The target is a bacterial polymerase beta nucleotidyltransferase domain-containing protein.

Target sequence: MSEFLSTLPEEFQKDIYSAIEILKNAGCKEIFIFGSLVTGTYREDSDIDIAIKGCLPENYFALLGKLMTTLSRPVDLINLDREDPFSQYLEKEGDLYRVS

Starting nanobody, numbered sequentially along the chain: QVQLQESGGGLVQAGGSLRLSCAASGRTSSINAMGWYRQAPGKEREFVATIERNGNTYYADSVKGRFTISRDNAKNTVYLQMNSLKPEDTAVYYCAALEGTPLSPGVYRYRQQYWGQGTQVTVSS

Every verdict on binding here comes from a computed assessment of a modelled interface, so neither structures nor outcomes are measured.

Step 1 makes the substitution L103P in the binder's CDR3 loop, where Leu103 rests against target Phe86. Would you class it as affinity-enhancing, affinity-reducing or affinity-neutral?

Prediction: Affinity-reducing. Pro103 finds no lasting partner, and binder Ser104 loses its hydrogen bond to target Asp84. Binder Arg109 and Arg111 gain contacts with target Ile78 and Asp76 respectively, but these apparently do not compensate. Proline probably lacks leucine's reach and constrains the loop. The starting sequence remains the working design.

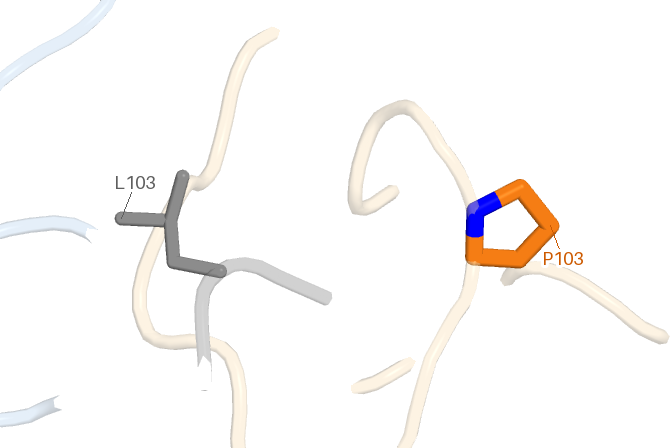
In this view of L103P, no target residue is near enough to draw; close-ups show the old side chain in gray, the new one in orange and target residues in blue. The close-ups each come from a single predicted structure, whose polar contacts are dashed; the description keeps to bonds found in a majority of the models.

Step 2 tries Q112Y at a CDR3 glutamine that only grazes target Met68. Is this variant a stronger binder?

Prediction: No, it is expected to bind about as well. Tyr112 also just grazes Met68, so its ring seems to find little to cover. The working design keeps Gln112.

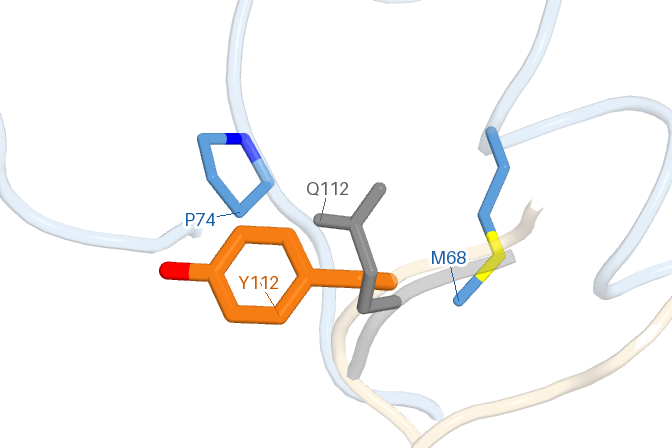
Q112Y is shown with target Met68 and Pro74.

Step 3 makes Q113M in CDR3, where Gln113 lies against target Met68. True or false: compared with the working design, binding changes very little?

Prediction: False; modelled binding improves. Met113 touches target Gly65 as well as Met68. A flexible, nonpolar side chain plausibly suits this helix surface better than a polar amide. The gain comes although binder Ala33, Leu98 and Ser104 lose their respective contacts with target Phe61, Met68 and Asp84. Q113M enters the working design.

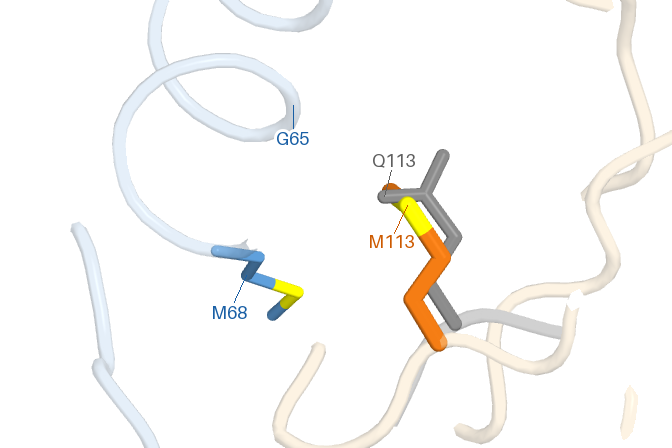
Q113M is shown with target Gly65 and Met68.

Step 4, Y58F, removes the hydroxyl from a CDR2 tyrosine that contacts target Phe61. What binding outcome do you expect relative to the working design?

Prediction: Likely comparable. Phe58 keeps the contact with Phe61, which suggests that the hydroxyl contributes little. Tyr58 stays.

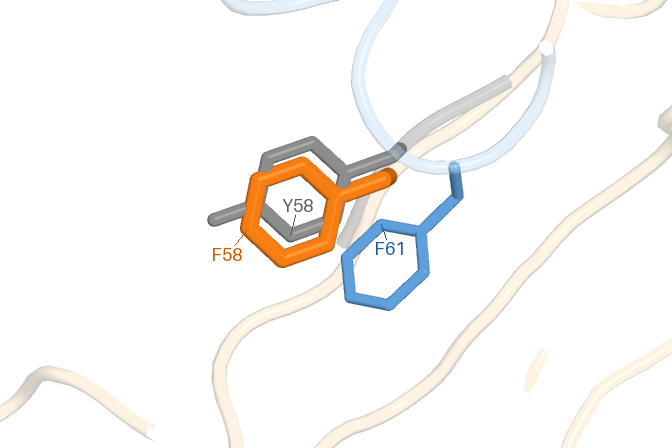
Y58F appears beside target Phe61.

Step 5, Q112N, shortens the binder glutamine that brushes target Met68. Does it enhance affinity, reduce it or leave it alone?

Prediction: Affinity-neutral. Asn112 makes the same glancing contact. With both a larger and a smaller residue tolerated, this position looks peripheral. The substitution is not kept.

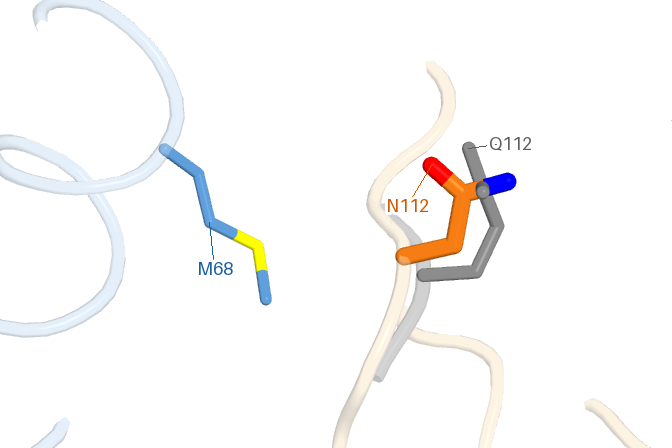
Q112N appears beside target Met68.

Step 6, Y58D, puts a short acid in place of the binder ring that leans on target Phe61. Is the variant a stronger binder?

Prediction: No, its computed binding is about the same. Asp58 still touches Phe61 and forms a hydrogen bond with target Asn59, which binder Phe47 now also contacts. Meanwhile, the salt bridge from binder Glu44 to target Lys66 disappears. Gains and losses may cancel, and the working design is unchanged.

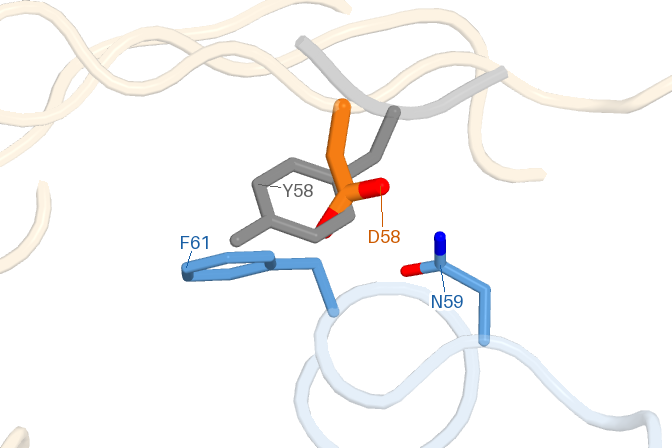
Y58D is drawn with target Asn59 and Phe61.

Step 7, Y58V, exchanges that same tyrosine beside target Phe61 for a small, branched side chain. Is it true or false that this changes binding very little?

Prediction: True. Val58 contacts target Glu58 and Phe61, while binder Val107 loses touch with target Asp84. An aromatic ring appears unnecessary at binder position 58, but valine offers no advantage and is not adopted.

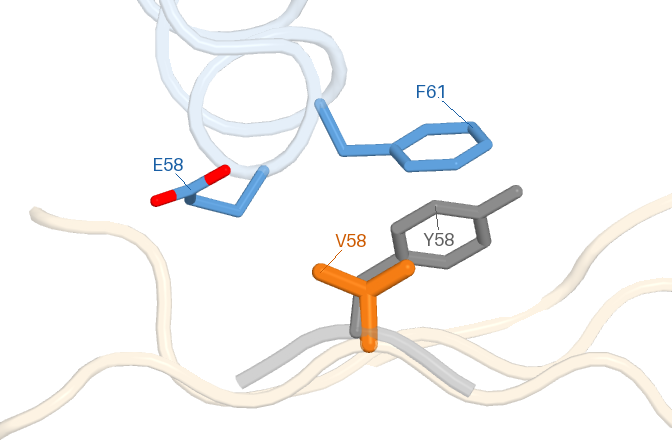
Y58V is drawn with target Glu58 and Phe61.

Step 8, R111E, reverses the charge of a CDR3 arginine that forms salt bridges with target Asp47 and Asp76. How should binding compare with that of the working design?

Prediction: Likely impaired, and by a large margin. Both salt bridges vanish, and Glu111 only skims target Met68, Val75 and Asp76. The binder shifts: its Glu52, Tyr58 and Tyr110 leave target Phe61, while its Ala33 and Tyr37 gain contacts in that area. Placing an acid opposite two acids probably turns attraction into repulsion. Arg111 stays.

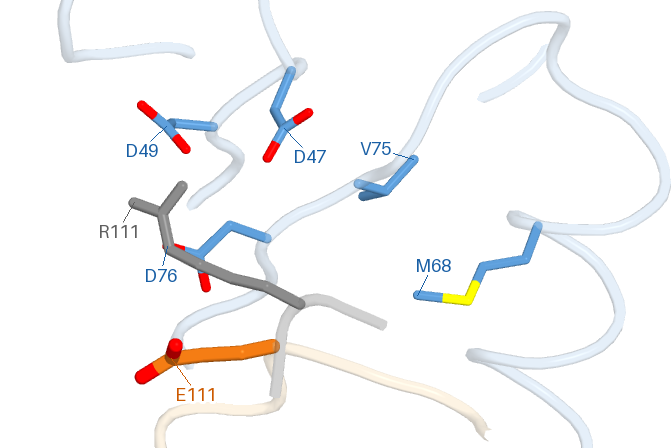
R111E is shown with target Asp47, Asp49, Met68, Val75 and Asp76.

Step 9 makes S104D in CDR3, where the serine sits against target Pro85. Is it affinity-enhancing, affinity-reducing or affinity-neutral?

Prediction: Affinity-neutral. Asp104 preserves the Pro85 contact, although it lies near the like charge of target Asp84. Exposure to water might soften that repulsion. The working design retains Ser104.

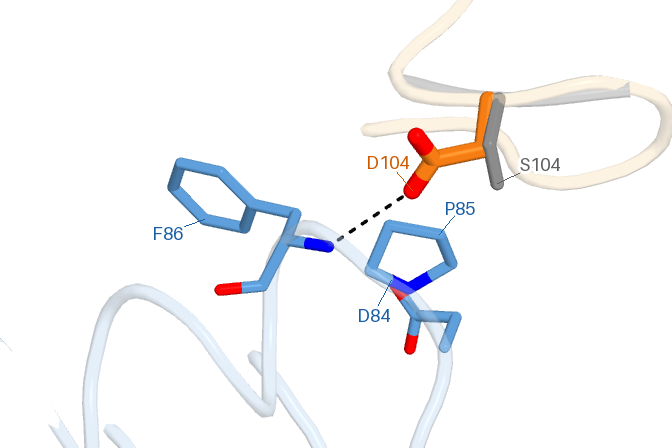
S104D is shown with target Asp84, Pro85 and Phe86.

Step 10, S104R, gives the same binder position beside target Pro85 a long, positive side chain. Does this make a stronger binder?

Prediction: No, it is modelled as a weaker one. Arg104 loses the Pro85 contact and hardly reaches target Asp84, forming no salt bridge. Since serine and aspartate both fit, compactness may matter more here than complementary charge. The substitution is dropped.

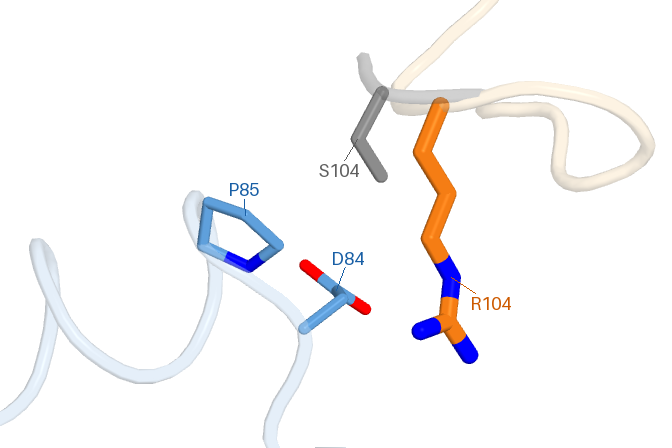
S104R appears with target Asp84 and Pro85.

Step 11, Y58H, replaces the binder tyrosine next to target Phe61 with a smaller, polar ring. True or false: binding is almost unaffected?

Prediction: True. His58 touches Phe61, as phenylalanine, aspartate and valine do at this position. The contact seems undemanding about side-chain chemistry, and Tyr58 remains.

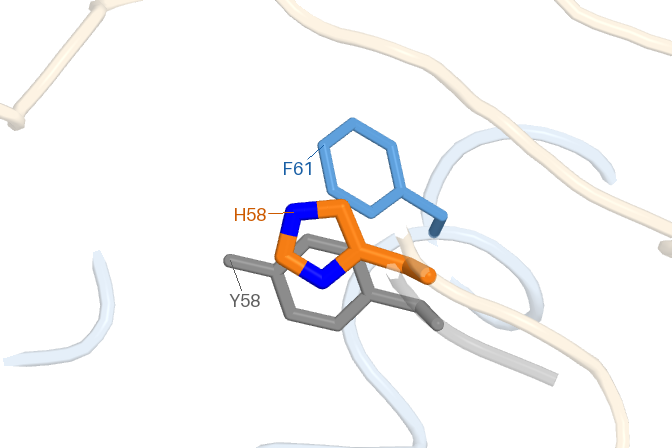
Y58H appears with target Phe61.

Step 12, Y110V, shrinks a CDR3 residue whose ring contacts target Tyr60, Phe61 and Leu64. What outcome do you expect against the working design?

Prediction: Binding is likely improved. Val110 settles against target Leu64 and Met68, and its backbone forms a hydrogen bond with target Asp76. Binder Ser104 now touches target Arg82, the backbone of binder Pro105 bonds to that same arginine, and binder Ala33 regains target Phe61. Some contacts go, including that of binder Leu98 with Phe61. The smaller side chain may let the loop sit close enough to use its backbone. Y110V joins Q113M in the working design.

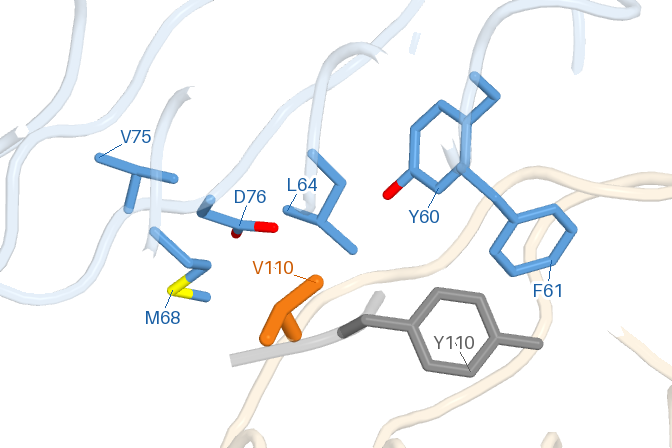
Y110V is drawn with target Tyr60, Phe61, Leu64, Met68, Val75 and Asp76.

Step 13 makes A33D in CDR1, where alanine touches target Phe61. Would you call it affinity-enhancing, affinity-reducing or affinity-neutral?

Prediction: Strongly affinity-reducing. The variant cannot be placed reliably on the target, so its contacts are unknown. One plausible cause is the cost of stripping water from a charged group to fit it against a nonpolar ring. Ala33 is retained.

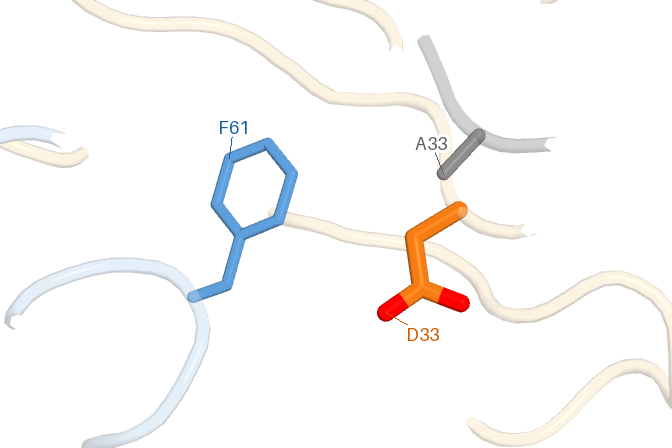
A33D is drawn with target Phe61.

Step 14, V107M, lengthens a CDR3 side chain that contacts target Tyr60 and Arg82. Is the result a stronger binder?

Prediction: Yes, it is predicted to be stronger. Met107 keeps both partners and extends to Ile78 and Asn79 on a target strand, although binder Ser104 no longer rests against Arg82. Methionine probably fills space that valine cannot reach. V107M is carried forward.

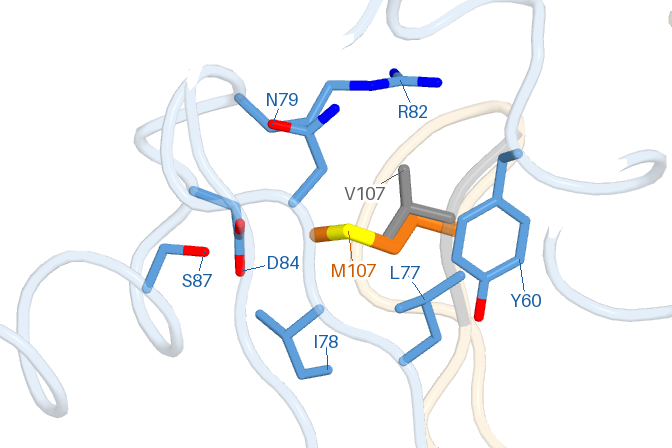
V107M is shown with target residues including Tyr60, Ile78, Asn79 and Arg82.

Step 15, E52I, substitutes a nonpolar residue for the CDR2 glutamate lying against target Phe61. True or false: binding differs little from that of the working design?

Prediction: False; computed binding deteriorates sharply. Ile52 still touches Phe61. Elsewhere, binder Met113 loses target Leu64 and binder Ser104 gains target Asp84. These modest changes do not explain so large a drop. Glu52 stays.

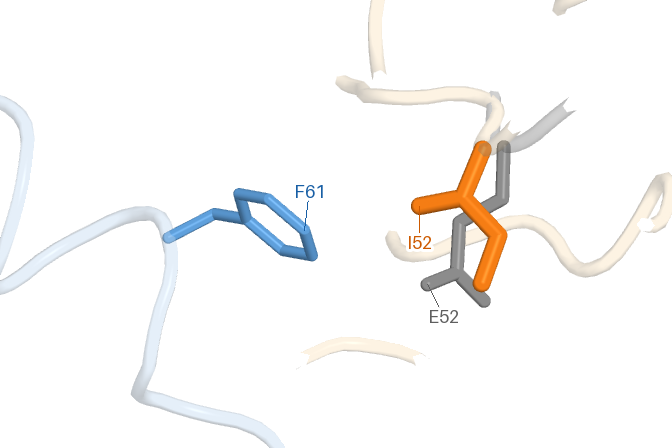
E52I is shown beside target Phe61.

Step 16, V110R, replaces the binder valine that touches target Leu64 and bonds through its backbone to target Asp76. What is the expected effect on binding?

Prediction: Likely much impaired. Arg110 forms a salt bridge with target Asp47 and lies along target Pro74, Val75 and Asp76, but gives up both of valine's interactions. The binder shifts, its Glu52 and Tyr58 leaving target Phe61 and its Leu103 leaving target Phe86, while its Tyr37 and Ala96 come to rest against Phe61. Accommodating the long, charged side chain seems to cost more than the salt bridge returns. Val110 remains.

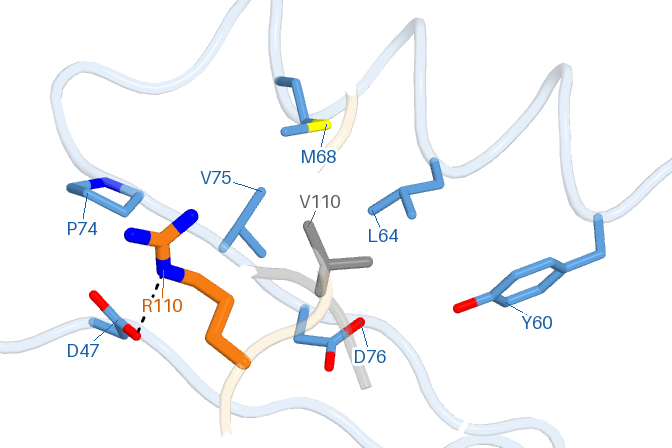
V110R appears with target residues including Asp47, Leu64, Pro74, Val75 and Asp76.

Step 17, V110Y, restores the original tyrosine where binder Val110 meets target Leu64 and Asp76, this time with binder Met107 present. Does it enhance affinity, reduce it or make no difference?

Prediction: Strongly affinity-reducing. Tyr110 contacts target Phe61 and Leu64 but lacks the backbone bond to Asp76. Binder Pro105 loses its bond to target Arg82, binder Met107 trades target Tyr60 for Asp84, and binder Leu98 replaces Ala33 against Phe61. This supports the idea that bulk at position 110 keeps the loop from seating closely. The working design keeps valine.

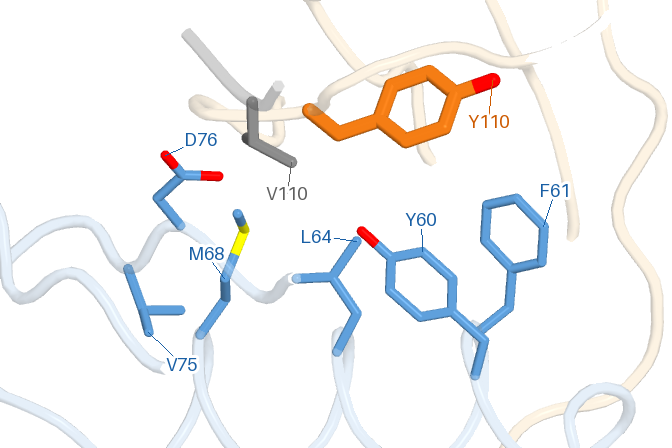
V110Y appears with target Tyr60, Phe61, Leu64, Met68, Val75 and Asp76.

The best design overall combines Q113M, Y110V and V107M. It is predicted to bind far better than the starting nanobody, and its interface is modelled with confidence.

Final sequence: QVQLQESGGGLVQAGGSLRLSCAASGRTSSINAMGWYRQAPGKEREFVATIERNGNTYYADSVKGRFTISRDNAKNTVYLQMNSLKPEDTAVYYCAALEGTPLSPGMYRVRQMYWGQGTQVTVSS

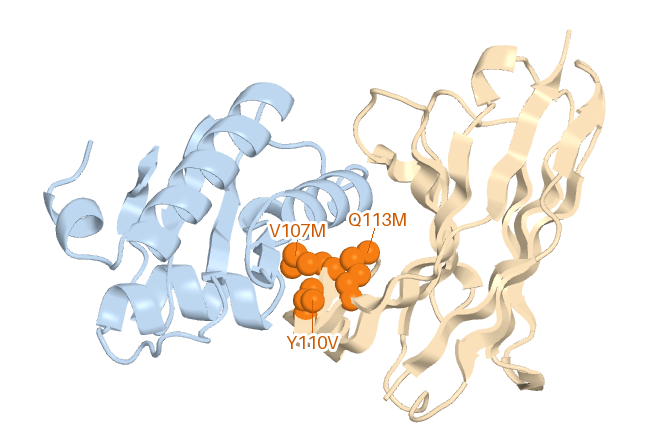
The whole final complex has the target in pale blue and the binder in pale orange, with side chains that differ from the start as orange spheres.

The predictions favor a binder that surrounds target Phe61 and lays CDR3 closely across the neighboring helix and strand. Binder Ala33, Phe47, Thr50, Glu52, Tyr58 and Tyr108 gather around Phe61. Binder Tyr37 bonds to its backbone, and binder Glu44 and Trp115 meet target Lys66 and Thr69, though no step tests these framework residues. Alanine is preferred to aspartate at binder position 33, and glutamate to isoleucine at 52.

In CDR3, the predictions favor nonpolar side chains of suitable size: leucine at 103 for target Phe86, methionine at 107 to reach target Ile78 and Asn79, and methionine at 113 for target Leu64 and Met68. Position 110 does best with compact valine, which accompanies backbone hydrogen bonds from the loop to target Asp76 and Arg82. Positive charge suits the target's acidic patch: binder Arg109 pairs with Asp76, and arginine is much preferred to glutamate at 111, although its salt bridges are not among the final contacts.

Binder positions 58 and 112 tolerate every replacement tried without a predicted gain, and 104 accepts serine or aspartate. The predictions argue against acids at 33 or 111, isoleucine at 52, proline at 103, arginine at 104 and bulky side chains at 110.